Interviewer: The target is an ArsR family transcriptional regulator from the TACK group.

Target sequence: MSNSFLENPENEIEVLMGDIVRVLGLLLGRLWLSELCSEVSAFRTSLGRPQDFSEKDLKNAIKRLEDLKIVSVEEGLRATFGAPEQDFLVGLNVAVPIIEFLSKDEDVKRYRLLLKGS

Starting antibody Fv: VH: EVQLVESGGGLVQPGGSLRLSCAASGFTVKRSNMHWVRQAPGKGLEWVAYIYALMSTIDYADSVKGRFTISADTSKNTAYLQMNSLRAEDTAVYYCAREGDASPDVLGIYLEYWGQGTLVTVSS VL: DIQMTQSPSSLSASVGDRVTITCRASQDISSYLAWYQQKPGKAPKLLIYSASTLQSGVPSRFSGSGSGTDFTLTISSLQPEDFATYYCQQGYSPHLTFGQGTKVEIK

The predicted pose of the binder on its target:
């Protein structure tokens, strides 16, 4: 299976798809959409990259990843300090090609170093 | 078997309203990108709108923004196009379509399944 | 919006002829282009996606090529059932746009 958006993205949505996969792989494999938006922004910022995406862009990228069977999306209630809030749980579907890619990925390696050095 | 059946077309006066339905079978509307595409008599295809109902992702062509509303009732597996403030130039056959799924080497948007279309005529 | 320009707007050809239709995008769209066939009174039918990938069930006489801004649909040996109008469509942006169409008439 070729996942060309990870190495050779053609547009901003494909760049964002790659960022989502990297963040999910780094951070437990499952995140709420609201958390994922924040974590992708932090990932880009830590690597010195623009945070110029909308929530619509993020959702478009997630849809494409779901079509590829790389992520799964489920509705749910996220715990808050107040009432639980409706949200979407985005989970990375574990597959050998994705795990192998992430183990060699330079962005993932660099971000891990930044997290440890903090 | 994937099927899409449009309904709700008809004759309406300018300024009027009409709601189109797209009943789907063989797949789940909730998790699909659903589109409306129209074709004026003797003219080409014009994209109108899409919806991804699960996360409420919606967009419209500039020509219909503010007048048309796309929606879905996931319990009925049906997409809708509410058309308000209709104009003569909205006269067209309206098709609903489902995007083909992305695959490892196919990330562009394409419309794999189409309904038969429903005619909307806006005339005095 | 990305403009798609088809050429020619119409053509006449005989059974067995090689037919070529071109489509030009107003910006680089990678290979994110689809081709549709539409017969009178019918819905469009997908022929080709990703510029060159043939949809299941479409005869192998249809082929597509190109990337970037210039794309071509070729029918290698025109058949009577290929009388139709053909549309290209960019799928690079969610705001989909179509070419104006090419009507193929069989003499």
């Amino acid at each position: 299976m070729s996942n060309s958006f990870l190495e050779n993205p053609e547009n901003e949505i494909e760049v964002l798809m790659g960022d989502i996969v990297r963040v999910l792989g780094l951070l437990l494999g499952r995140l709420w959409l609201s958390e994922l938006c924040s974590e992708v922004s932090a990932f880009r910022t830590s690597l010195g990259r623009p945070q110029d995406f909308s929530e619509k862009d993020l959702k478009n990228a997630i849809k494409r990843l779901e079509d590829l069977k790389i992520v799964s999306v489920e509705e749910g209630l996220r715990a808050t300090f107040g009432a639980p809030e409706q949200d979407f749980l985005v989970g990375l579907n574990v597959a050998v090609p994705i795990i192998e890619f992430l183990s060699k990925d330079e962005d993932v390696k660099r971000y891990r170093l930044l997290l440890k050095g903090s | 078997e994937v099927q899409l059946v449009e309904s709700g077309g008809g004759l309406v006066q300018p300024g009027g309203s009409l709601r189109l339905s797209c009943a789907a079978s063989g797949f789940t509307v909730k998790r699909s990108n659903m589109h409306w595409v129209r074709q004026a008599p003797g003219k080409g295809l014009e994209w109108v709108a899409y919806i991804y109902a699960l996360m409420s992702t919606i967009d419209y062509a500039d020509s219909v923004k503010g007048r048309f509303t796309i929606s879905a009732d996931t319990s009925k597996n049906t997409a809708y196009l509410q058309m308000n403030s209709l104009r003569a130039e909205d006269t067209a056959v309206y098709y609903c379509a489902r995007e083909g799924d992305a695959s490892p080497d196919v990330l562009g948007i394409y419309l794999e399944y189409w309904g038969q279309g429903t005619l909307v005529t806006v005339s005095s | 919006d990305i403009q798609m320009t088809q050429s020619p707007s119409s053509l006449s050809a005989s059974v067995g002829d090689r037919v070529t239709i071109t489509c030009r995008a107003s910006q680089d769209i990678s290979s994110y282009l689809a081709w549709y066939q539409q017969k009178p009174g019918k819905a469009p039918k997908l022929l080709i996606y990703s510029a060159s990938t043939l949809q299941s069930g479409v005869p192998s006489r249809f082929s597509g090529s190109g990337s970037g801004t210039d794309f071509t649909l070729t029918i290698s040996s025109l058949q009577p059932e290929d009388f139709a109008t053909y549309y290209c469509q960019q799928g690079y942006s969610p705001h989909l746009t179509f070419g104006q169409g090419t009507k193929v008439e069989i003499k």

Designer: Every structure, gain, loss and neutral effect discussed here is estimated by computation rather than measured.

Interviewer: Each chain is numbered sequentially, with H: for heavy, L: for light and no prefix for the target. What does L:Y32D+L:Y92F do?

Designer: It brings a large predicted loss. In the parent, L:Y32 in CDR-L1 rests against E10 and hydrogen-bonds to E14, while L:Y92 in CDR-L3 touches N11. The variant has no reliable placement on the target. Aspartate beside two glutamates probably causes repulsion, though this trial cannot separate the replacements.

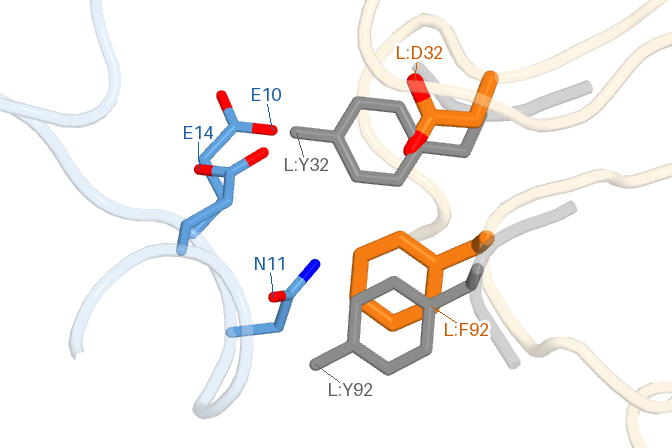
L:Y32D+L:Y92F near E10, N11 and E14, with old side chains gray, new ones orange and target residues blue. Here and below, any dashes link polar atoms that lie close in one sampled model; the text counts only contacts that most of the models share.

Interviewer: How about H:D59W, in CDR-H2?

Designer: That is predicted to be very damaging. H:D59 forms a salt bridge with K56, and with tryptophan there, no convincing complex emerges. Losing the charge pair, adding a bulky ring, or both could be responsible. The starting design remains the parent.

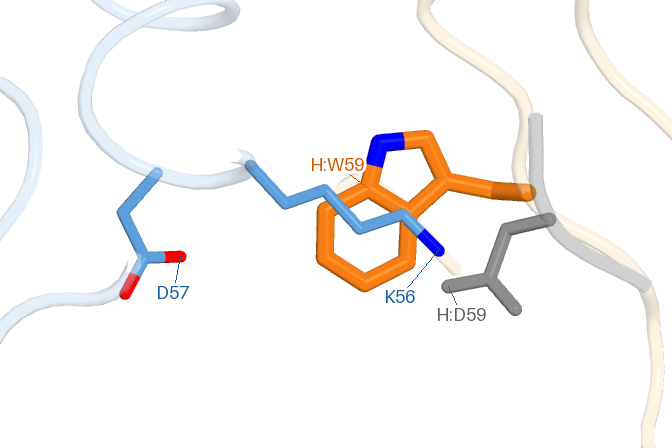
H:D59W beside target residues K56 and D57.

Interviewer: What happens with L:Y32K?

Designer: The modelled interaction gets stronger, and this becomes the parent. Where tyrosine offers packing and a hydrogen bond, lysine forms salt bridges with both E10 and E14. The backbone of L:Y92 also gains a hydrogen bond to N11. Lysine's flexible chain and compact positive tip seem well matched to this acidic pair.

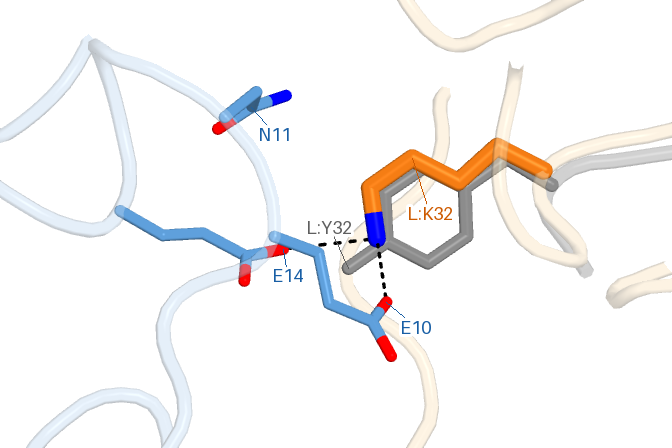
L:Y32K with target residues E10, N11 and E14.

Interviewer: And H:N33D+H:T57E?

Designer: It comes out far behind in the prediction. H:N33 in CDR-H1 lies against K63, and H:T57 in CDR-H2 only grazes K56, K59 and N60. Acids might look suitable near those lysines, yet the variant cannot be placed with confidence. The contacts don't explain why, or which replacement matters.

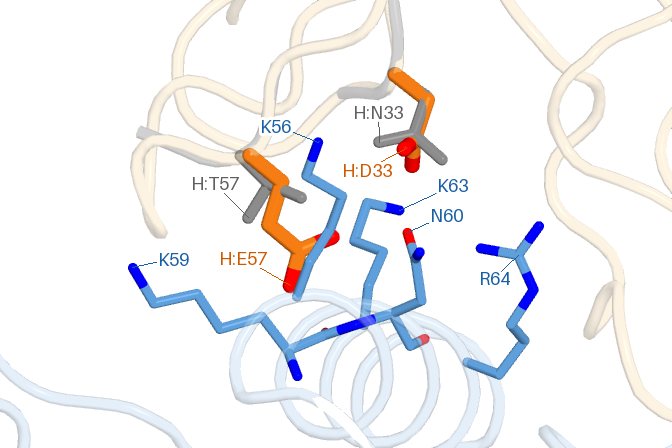
H:N33D+H:T57E laid onto the parent's pose, near target residues K56, K59, N60, K63 and R64.

Interviewer: What comes of H:Y52H, in CDR-H2?

Designer: A large predicted loss. The tyrosine lies along K63 and hydrogen-bonds to E66, whereas histidine leaves the binding arrangement uncertain. Its shorter, more polar ring may cover the hydrocarbon stretch of that lysine less well.

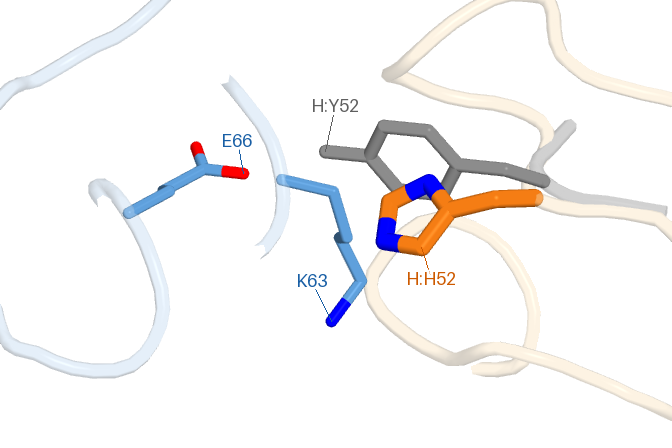
H:Y52H overlaid on the parent's pose, with target residues K63 and E66.

Interviewer: In the same loop, how does H:M55Y fare?

Designer: The modelled interaction gets much weaker. Methionine nestles among L33, K59, I62 and F88, with its backbone hydrogen-bonded to K59. Tyrosine yields no dependable structure of the complex. This patch is largely hydrophobic, so I suspect the hydroxyl reaches too far or ends up buried without a partner.

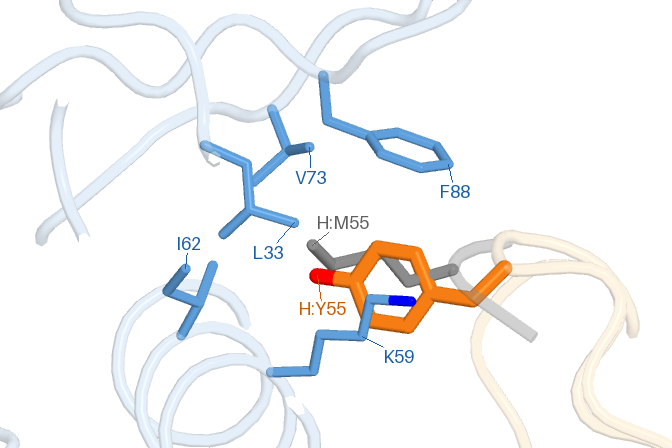
H:M55Y among target residues L33, K59, I62, V73 and F88.

Interviewer: What about L:S30R, in CDR-L1?

Designer: It is predicted to be advantageous and joins L:Y32K in the parent. Serine and arginine both lean on E10, and no salt bridge appears. Elsewhere, H:P104 gains contact with M1 and L68, and L:Y92 hydrogen-bonds to the backbone of E10. The benefit may come from those adjustments or from extra positive charge near an acidic surface.

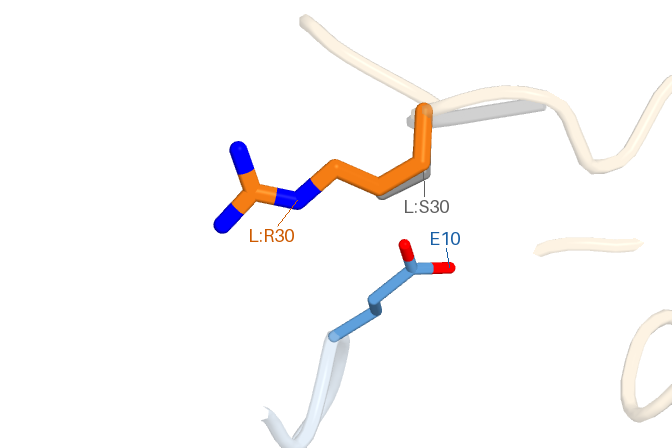
L:S30R next to target residue E10.

Interviewer: What is the result for L:Y92R?

Designer: It falls far behind in the prediction. The parent's tyrosine sits against N11 and hydrogen-bonds to the E10 backbone, while its own backbone bonds to N11. With arginine, there is no trustworthy pose to inspect. This position may need a flat aromatic surface more than a charge, despite the nearby acids.

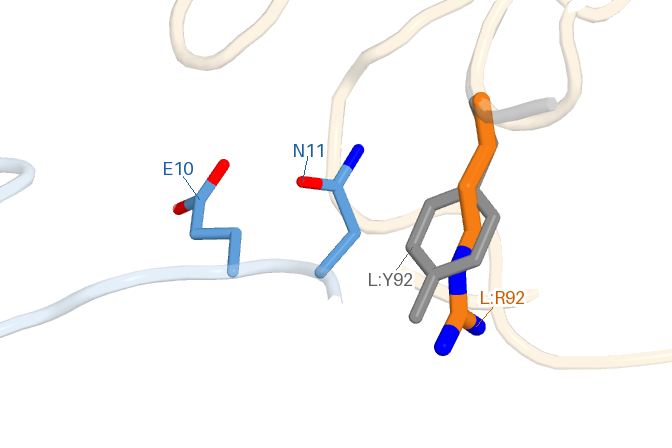
L:Y92R superimposed on the parent's pose, beside target residues E10 and N11.

Interviewer: Turning to CDR-H3, what does H:L107R do?

Designer: It gives a predicted loss. Leucine contacts F5, E14 and M17, and its backbone hydrogen-bonds to R64. Arginine instead forms salt bridges with E10 and E14 and hydrogen bonds to S4 and the N8 backbone, while H:A102 loses its contact with R64. The new polar links apparently fail to repay what is given up, perhaps because charged groups must shed water to form them.

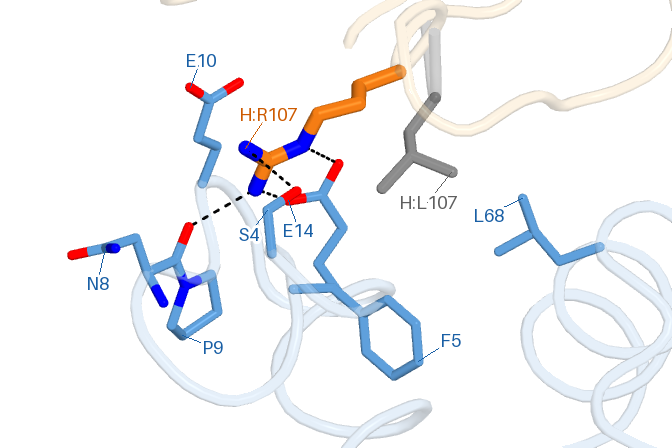
H:L107R with target residues including S4, F5, N8, E10 and E14.

Interviewer: And L:R30S+L:Y92N?

Designer: That pair is predicted to be severely damaging. The restored serine still touches E10. Asparagine hydrogen-bonds to N11 but lacks the tyrosine's packing and its bond to the E10 backbone. H:L107 picks up L68, but H:A102 loses both its R64 contact and its backbone hydrogen bond to D67. Undoing an earlier gain and removing the ring could each contribute. The parent keeps L:R30 and L:Y92.

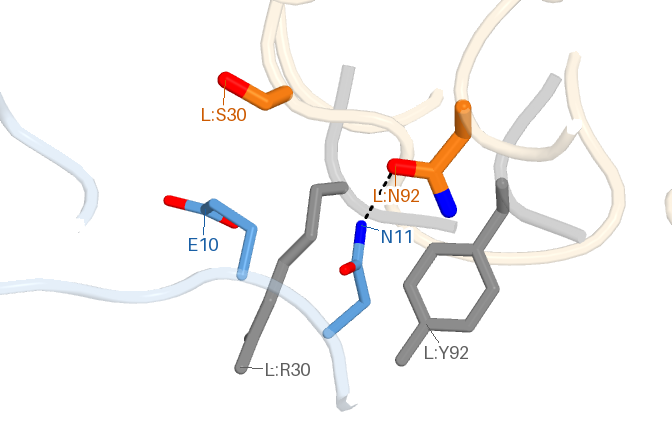
L:R30S+L:Y92N near target residues E10 and N11.

Interviewer: How does H:Y52F+L:K32R turn out?

Designer: The modelled interaction gets far weaker, with no well-defined complex. Phenylalanine lacks the hydroxyl through which H:Y52 bonds to E66. Arginine keeps the charge of L:K32, but its broader tip may fit poorly between E10 and E14. Both replacements look conservative, and neither can be blamed individually.

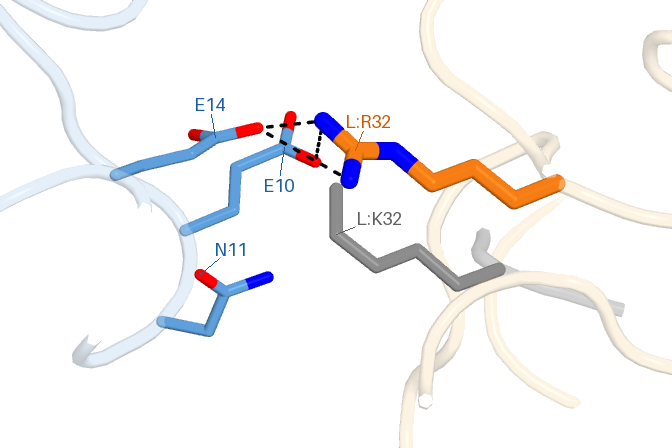
The L:K32R replacement with target residues E10, N11 and E14.

Interviewer: What about L:Y92F alone?

Designer: It is predicted to be tolerated, about level with the parent, which stays unchanged. Phenylalanine gives up the hydrogen bond to the E10 backbone, but rests against E10 and N11 and keeps its backbone bond to N11. The ring therefore seems to matter more than the hydroxyl. This also points to L:Y32D as the likelier problem in the first trial, although the parent differs.

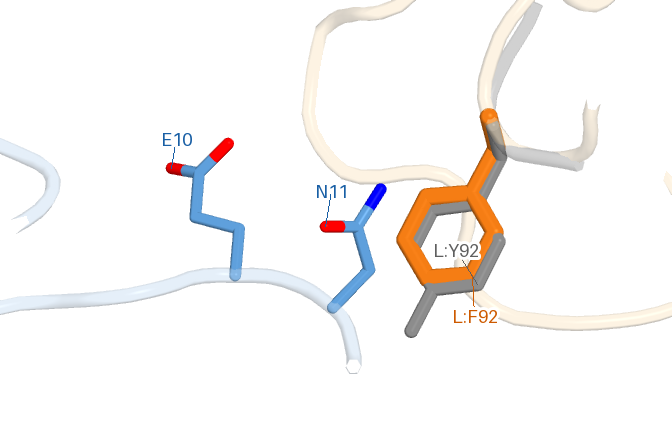
L:Y92F alongside target residues E10 and N11.

Interviewer: What happens with H:M55F+H:V106R?

Designer: It comes out ahead in the prediction, and both replacements enter the parent. Phenylalanine retains methionine's contacts and adds V73. At H:106 in CDR-H3, neither valine nor arginine makes lasting contact with the target. Elsewhere, H:T57 settles against K56 and H:D101 gains a salt bridge with K63. Meanwhile H:N33 leaves K63, H:L54 leaves V73, and H:Y52 loses its hydrogen bond to E66.

Fuller hydrophobic packing is a plausible reason, and would suggest that tyrosine's trouble at H:55 is its hydroxyl. Still, neither replacement is tested alone, so the credit belongs to the pair.

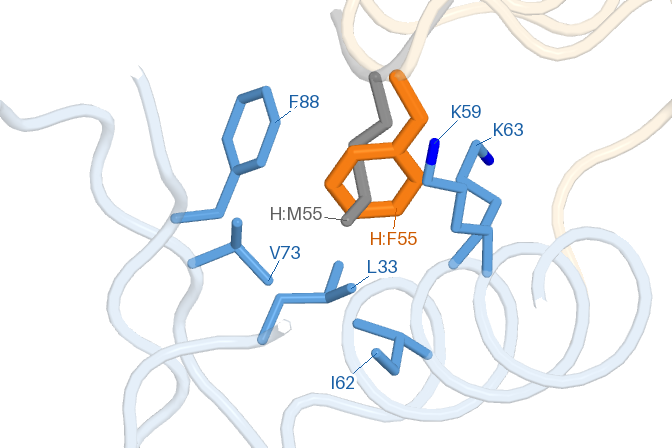
The H:M55F replacement amid target residues L33, K59, I62, K63, V73 and F88.

Interviewer: And H:T57E+L:S31K?

Designer: That produces a large predicted loss, so the parent stands. Threonine's contact with K56 gives way to a glutamate salt bridge with K59. In CDR-L1, L:S31 only brushes E10, and lysine there finds no consistent partner. The antibody also adopts a different pose, so the new bridge may come at the expense of the wider fit.

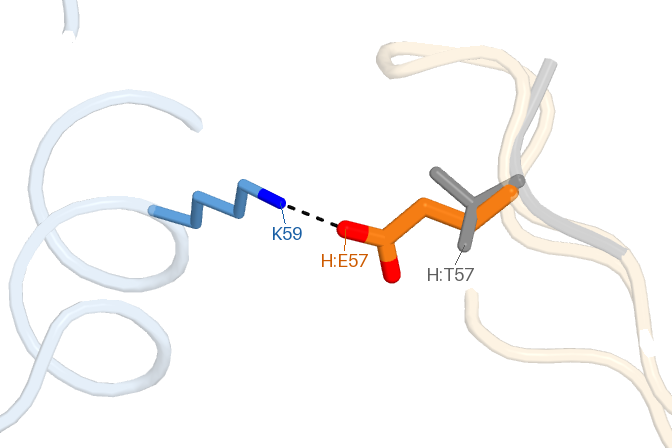
H:T57E beside target residue K59, with the parent laid onto the new pose.

Interviewer: Which design is best overall?

Designer: The one carrying H:M55F+H:V106R+L:S30R+L:Y32K. It has a confidently modelled interface and shows a large predicted gain over the start.

Final sequence: VH: EVQLVESGGGLVQPGGSLRLSCAASGFTVKRSNMHWVRQAPGKGLEWVAYIYALFSTIDYADSVKGRFTISADTSKNTAYLQMNSLRAEDTAVYYCAREGDASPDRLGIYLEYWGQGTLVTVSS VL: DIQMTQSPSSLSASVGDRVTITCRASQDIRSKLAWYQQKPGKAPKLLIYSASTLQSGVPSRFSGSGSGTDFTLTISSLQPEDFATYYCQQGYSPHLTFGQGTKVEIK

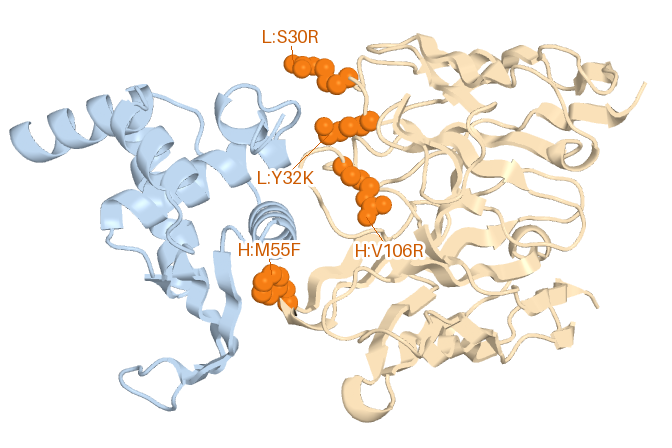
The whole final complex, with the target pale blue, the binder pale orange and side chains that differ from the start as orange spheres.

Interviewer: So what does this target want from a binder?

Designer: The predictions favor positive charge facing E10 and E14, specifically lysine at L:32 and arginine at L:30, with tyrosine or phenylalanine at L:92 against N11. They favor leucine over arginine at H:107, and a nonpolar side chain at H:55 for the patch around L33, I62 and F88. In the best design that is phenylalanine, accompanied by H:R106.

They also support keeping aspartate at H:59 for K56 and tyrosine at H:52 against K63, though its bond to E66 appears dispensable. The salt bridges from H:K30 to E75 and H:R31 to E66 are present in both the starting and final designs, but no trial tests them.

The predictions argue against an acid at L:32, tyrosine at H:55 and removing the ring at L:92. Glutamate at H:57 is suspect too, although it appears only in pairs. Above all, they discourage adding charge merely because an opposite charge is nearby, since a new salt bridge can accompany a weaker modelled interaction when the packing or pose changes.